The target is a DarT ssDNA thymidine ADP-ribosyltransferase family protein from Rhodobacterales: MRRPDQIRKIVLGRGIQHLLHFTMERNLPSILEHGLLPRDELEERDDIMAFVNDSYRGDGHEDAICLTVTRYQAPMFRKCLRNNPRENWVMLVIDPAVLWEKPCLFCDGNASSSRVKNTQRNLSTAYAFRAMFDDCWIPKLEDGTWVNVSKRGQDGTPDWVPTDAQAEVLVKARIPCDRILGVWVESDKQGERIAAMLQTVSESVRPDLIVGKYSFENCDGA

The starting binder is a nanobody, numbered sequentially: QVQLVESGGGLVQPGGSLRLSCAASGSLSYDSRLGWYRQAPGKQRELVAHIFGRDTTDYADSVKGRFTISRDNAKNTVYLQMNSLKPEDTAVYYCNEEQRLLAAISGGPGSEFDSWGQGTQVTVSS

All structures and binding changes here are computed by a model, not measured.

Problem: The first step puts tryptophan in place of binder residues Ser32 and Thr57, and isoleucine in place of Leu101. On the target, Ser32 grazes Gln17, Thr57's backbone hydrogen-bonds to Arg8, and Leu101 touches His18, Trp184 and Ile210. What happens?

Solution: The predicted effect is strongly negative. Neither tryptophan adds a lasting contact and Ile101 loses target Ile210, suggesting added bulk with poorer packing.

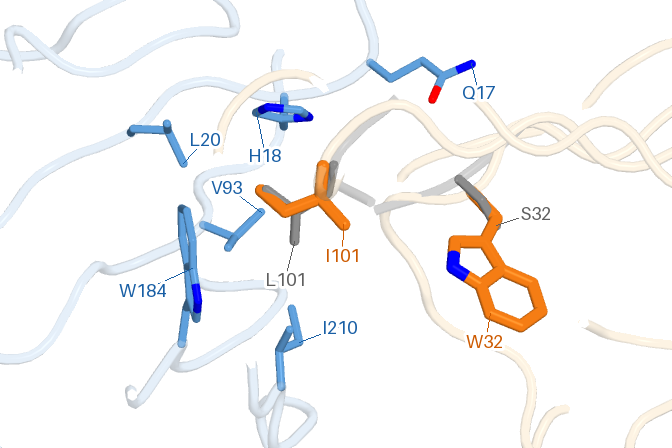
Isoleucine replacing Leu101 and tryptophan replacing Ser32, with target Gln17, His18 and Trp184 (old side chains gray, new orange, target blue). Only one of the repeated predictions is pictured each time, with dashes for its possible hydrogen bonds; a bond that most other predictions lack is treated as absent in the text.

Problem: What about isoleucine in place of Asp31, valine in place of Ile105 and lysine in place of Gly108? Asp31 sits near target Asp208, Ile105 touches target Trp184 and Gly212, and Gly108 has no lasting partner.

Solution: These edits are predicted to be beneficial and enter the baseline, the best design so far. Ile31 meets target Val93, Leu181 and Ile210, Val105 adds Ile210, and Lys108 stays free. Trading charge repulsion for hydrophobic packing plausibly helps, though no edit is tested alone.

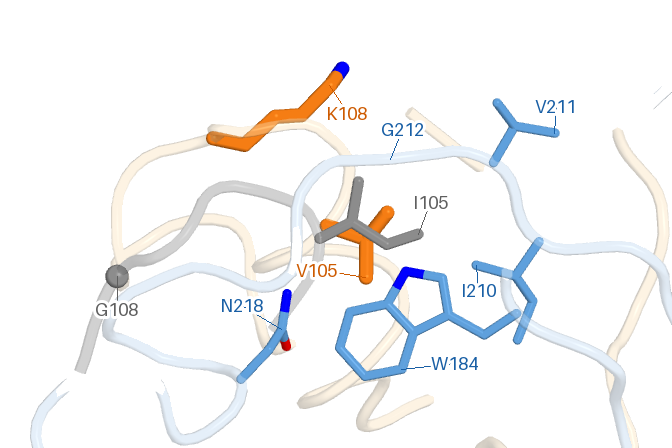
Valine replacing Ile105 and lysine replacing Gly108, with target Trp184, Ile210 and Gly212.

Problem: Binder Ser29 hydrogen-bonds to target Asp208, while Tyr30 and Gly53 brush target Leu181. What follows from arginine, phenylalanine and tyrosine in their respective places?

Solution: This variant is expected to be a much weaker binder. Tyr53 rests against Leu181, but Arg29 loses the hydrogen bond, and binder Arg54 loses one to target Asp95. Replacing glycine may distort that loop.

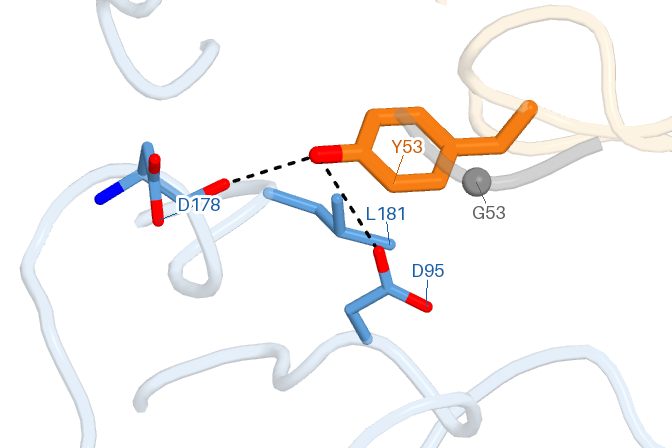
Tyrosine replacing Gly53, with target Asp95, Asp178 and Leu181.

Problem: Next comes leucine in place of Arg100 and Ala104, with proline in place of Gly110. Arg100 hydrogen-bonds to target Gly15 and touches Gln17 and Trp160; the others make little contact. How does the complex respond?

Solution: The step is predicted to stabilize the complex and becomes the baseline. Leu100 keeps target Gln17 and Trp160, Leu104 reaches target Tyr72 and Trp184, and Pro110 also meets Trp160. Covering aromatic rings with nonpolar side chains probably explains the joint gain.

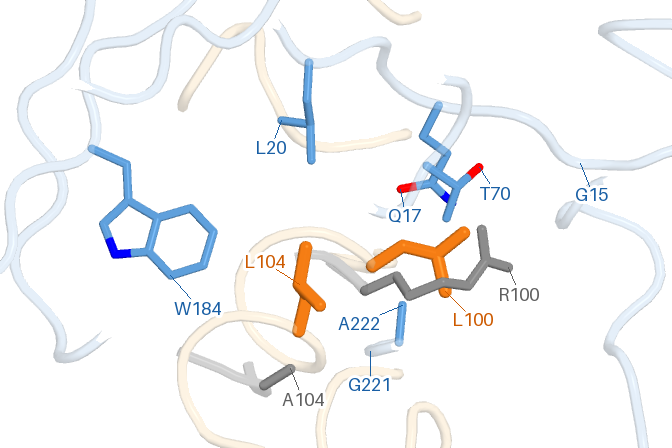
Leucines replacing Arg100 and Ala104, with target Gly15, Gln17 and Trp184.

Problem: Consider phenylalanine in place of Ile31, alanine in place of Asp55 and tyrosine in place of Leu101. On the target, Ile31 touches Leu181 and Ile210, Asp55 salt-bridges Arg179 near acidic Asp95 and Glu101, and Leu101 touches His18, Val93 and Ile210. Which way does this go?

Solution: It is predicted to be highly deleterious. Phe31 gains contacts, but the salt bridge disappears and Tyr101 keeps only Ile210. The larger rings may compete for one patch.

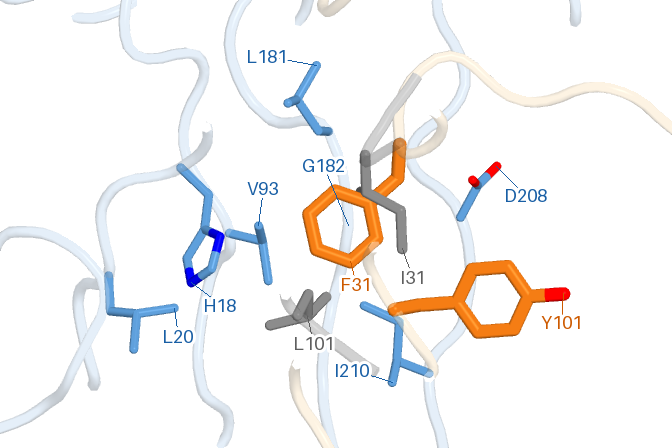
Phenylalanine replacing Ile31 and tyrosine replacing Leu101, with target His18, Val93 and Ile210.

Problem: Binder Thr56 touches target Trp100, Asp58 touches target Leu12, and Leu100's backbone hydrogen-bonds to target Gln17. What do valine, arginine and methionine do in their respective places?

Solution: They are predicted to destabilize the complex greatly. Val56 adds target Ala97 and Arg58 keeps Leu12, while Met100 loses the hydrogen bond. These modest changes hardly explain so large an effect.

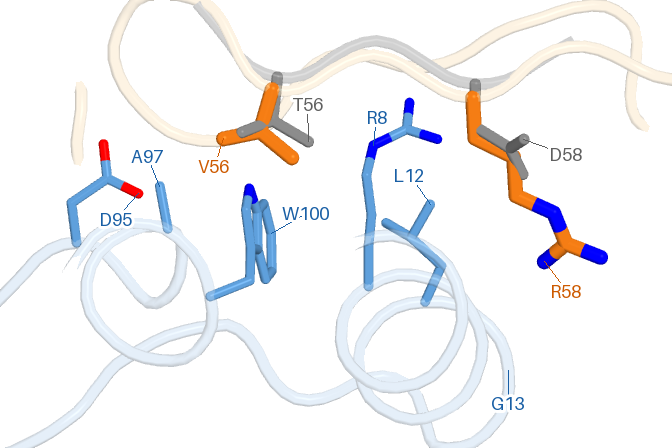
Valine replacing Thr56 and arginine replacing Asp58, with target Leu12, Ala97 and Trp100.

Problem: Take threonine in place of Ile31, phenylalanine in place of Arg54 and serine in place of Leu100. Arg54 hydrogen-bonds to the target backbone at Asp178, Ile180, Ser204 and Val205; Ile31 and Leu100 cover target Ile210 and Trp160, respectively. What results?

Solution: The predicted effect is negative. Phe54 still packs but cannot make those four bonds, Thr31 leaves Ile210, and Ser100 leaves Trp160. Any of these losses could contribute.

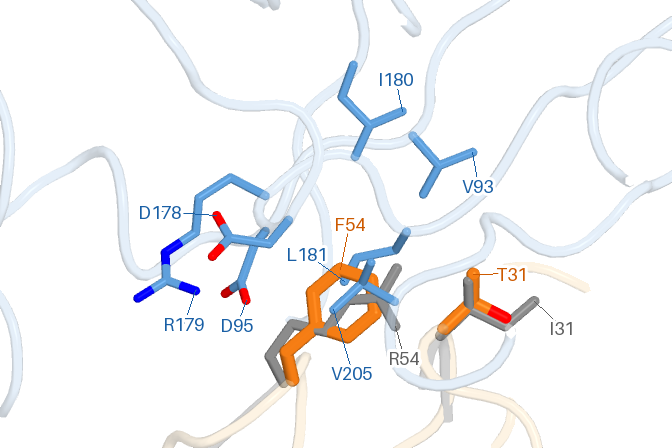
Phenylalanine replacing Arg54 and threonine replacing Ile31, with target Asp178, Leu181 and Val205.

Problem: How about asparagine in place of Gln99, lysine in place of Leu100 and isoleucine in place of Val105? On the target, Gln99 skims Gln17, Leu100 touches Gln17 and Trp160, and Val105 touches Trp184 and Ile210.

Solution: This step is predicted to be neutral, so the baseline stands. Lys100 keeps both partners and hydrogen-bonds to target Gly15; Ile105 trades Ile210 for target Gly212. Lysine's long hydrocarbon stem may stand in for leucine.

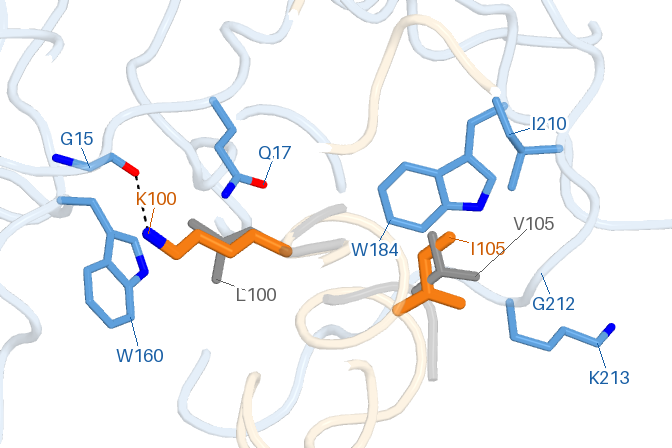
Lysine replacing Leu100 and isoleucine replacing Val105, with target Gln17, Trp160 and Trp184.

Problem: Now put glycine in place of Asp55, phenylalanine in place of Leu100 and isoleucine in place of Val105. The old residues contact target Arg179, Trp160 and Trp184, respectively. What do you expect?

Solution: The predicted effect is sharply negative. The model cannot place this binder reliably, so contacts offer no explanation, although glycine could not keep the salt bridge.

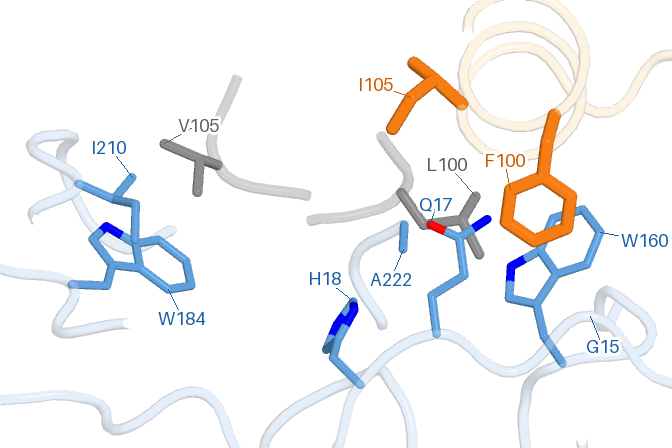
Isoleucine replacing Val105 and phenylalanine replacing Leu100, with target Gln17, Trp160 and Trp184.

Problem: On the target, Tyr30 grazes Asp208, Leu100 hydrogen-bonds to Gln17, and Leu104 lies against Tyr72 and Trp184. What if glutamine, phenylalanine and threonine respectively replace these binder residues?

Solution: A weaker binder is expected. Gln30 gains hydrogen bonds to target Arg206 and Asp208, but Phe100 loses the Gln17 bond and Thr104 exchanges both rings for target Phe216. The losses apparently outweigh the gains.

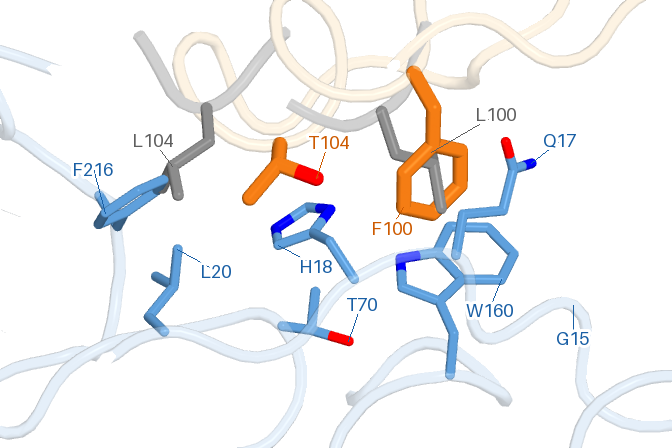
Phenylalanine replacing Leu100 and threonine replacing Leu104, with target Gln17, Trp160 and Phe216.

Problem: Try arginine in place of Tyr30, lysine in place of Leu100 and valine in place of Pro110. Tyr30 is loosely engaged, and the other two share target Trp160. How does this fare?

Solution: The combination is predicted to be deleterious. Arg30 gains hydrogen bonds, but Val110 leaves Trp160 and binder Arg54 loses its bonds to the backbone of target Asp178 and Ile180. Since Lys100 appears in a neutral step, the other edits are likelier causes.

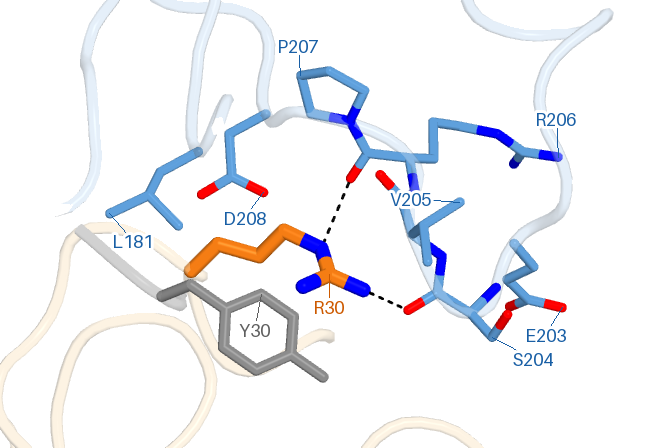
Arginine replacing Tyr30, with target Ser204, Arg206 and Asp208.

Problem: What of valine in place of Ser29, leucine in place of Ile31 and glutamate in place of Arg54? The old residues engage target Asp208, Ile210 and the backbone around Asp178, respectively.

Solution: These edits are predicted to destabilize the complex severely. The binder sits differently, with Val29 free, Leu31 on target Pro96 and Glu54 skimming target Leu12. Glutamate probably suits arginine's acidic surroundings poorly.

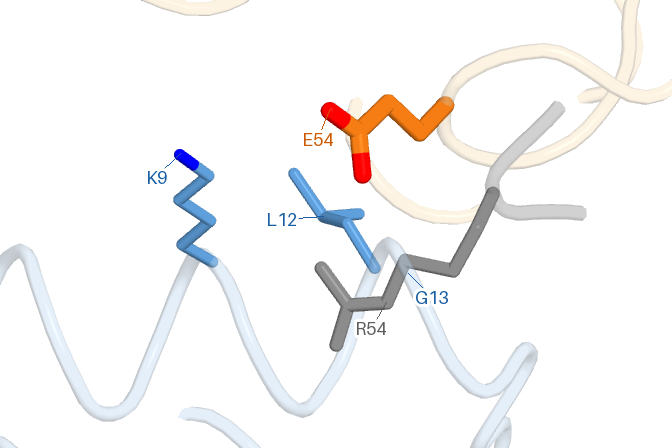
Glutamate replacing Arg54, with target Lys9, Leu12 and Gly13.

Problem: Suppose glutamate stands in place of Thr57, phenylalanine in place of Leu100 and tryptophan in place of Leu101. The first two hydrogen-bond through their backbones to target Arg8 and Gln17; Leu101 touches target His18, Val93 and Ile210. What changes?

Solution: The design is expected to be a weaker binder. Glu57 keeps its bond, Phe100 does not, and Trp101 retains only Ile210. Large rings seem to fit this stretch poorly.

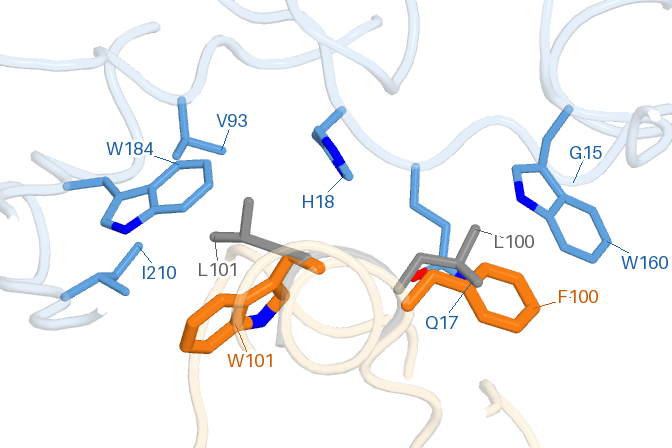
Phenylalanine replacing Leu100 and tryptophan replacing Leu101, with target Gln17, His18 and Ile210.

Problem: What happens with glycine in place of Arg33, histidine in place of Gly53 and valine in place of Leu104? On the target, Arg33 touches Gln17, Gly53 brushes Asp95 and Leu181, and Leu104 covers Tyr72 and Trp184.

Solution: The step is predicted to be strongly deleterious. No dependable arrangement of the complex emerges, leaving the cause uncertain.

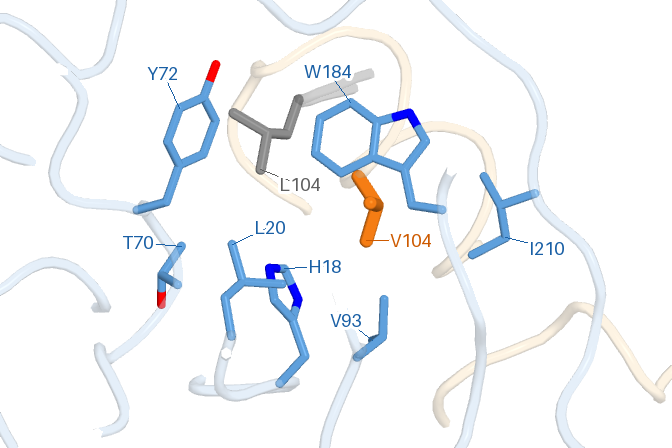
Valine replacing Leu104, with target Tyr72 and Trp184.

The best design carries the second and fourth steps' edits (Ile31, Leu100, Leu104, Val105, Lys108 and Pro110) and is expected to be a much stronger binder than the start: QVQLVESGGGLVQPGGSLRLSCAASGSLSYISRLGWYRQAPGKQRELVAHIFGRDTTDYADSVKGRFTISRDNAKNTVYLQMNSLKPEDTAVYYCNEEQLLLALVSGKPPSEFDSWGQGTQVTVSS

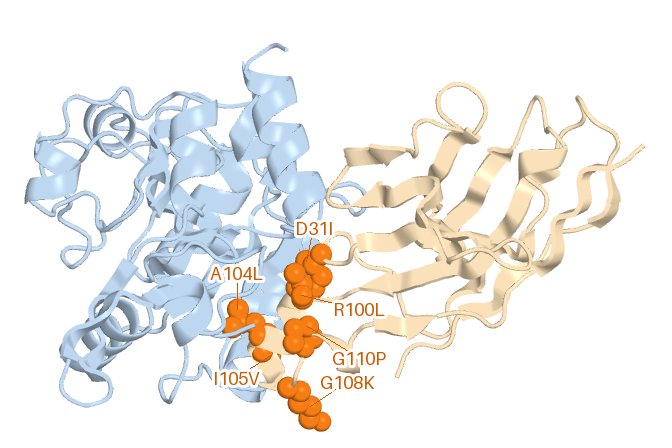
The final complex, with the target pale blue, the binder pale orange and edited side chains as orange spheres.

Against this target, the predictions favor moderately sized nonpolar side chains: binder Ile31 and Leu101 over the target's Val93, Leu181 and Ile210 patch, Leu104 and Val105 around target Trp184, and Leu100 and Pro110 on target Trp160. Lysine at binder position 100 and isoleucine at 105 appear tolerated together. The favored polar anchors are binder Arg54 on the target backbone, Asp55 with target Arg179, and Ser29 with target Asp208.

The predictions disfavor binders with acids at 31 or 54, aromatic rings at 31, 53, 100 or 101, or side chains smaller than leucine at 104. Because edits always come in groups, each preference remains an inference.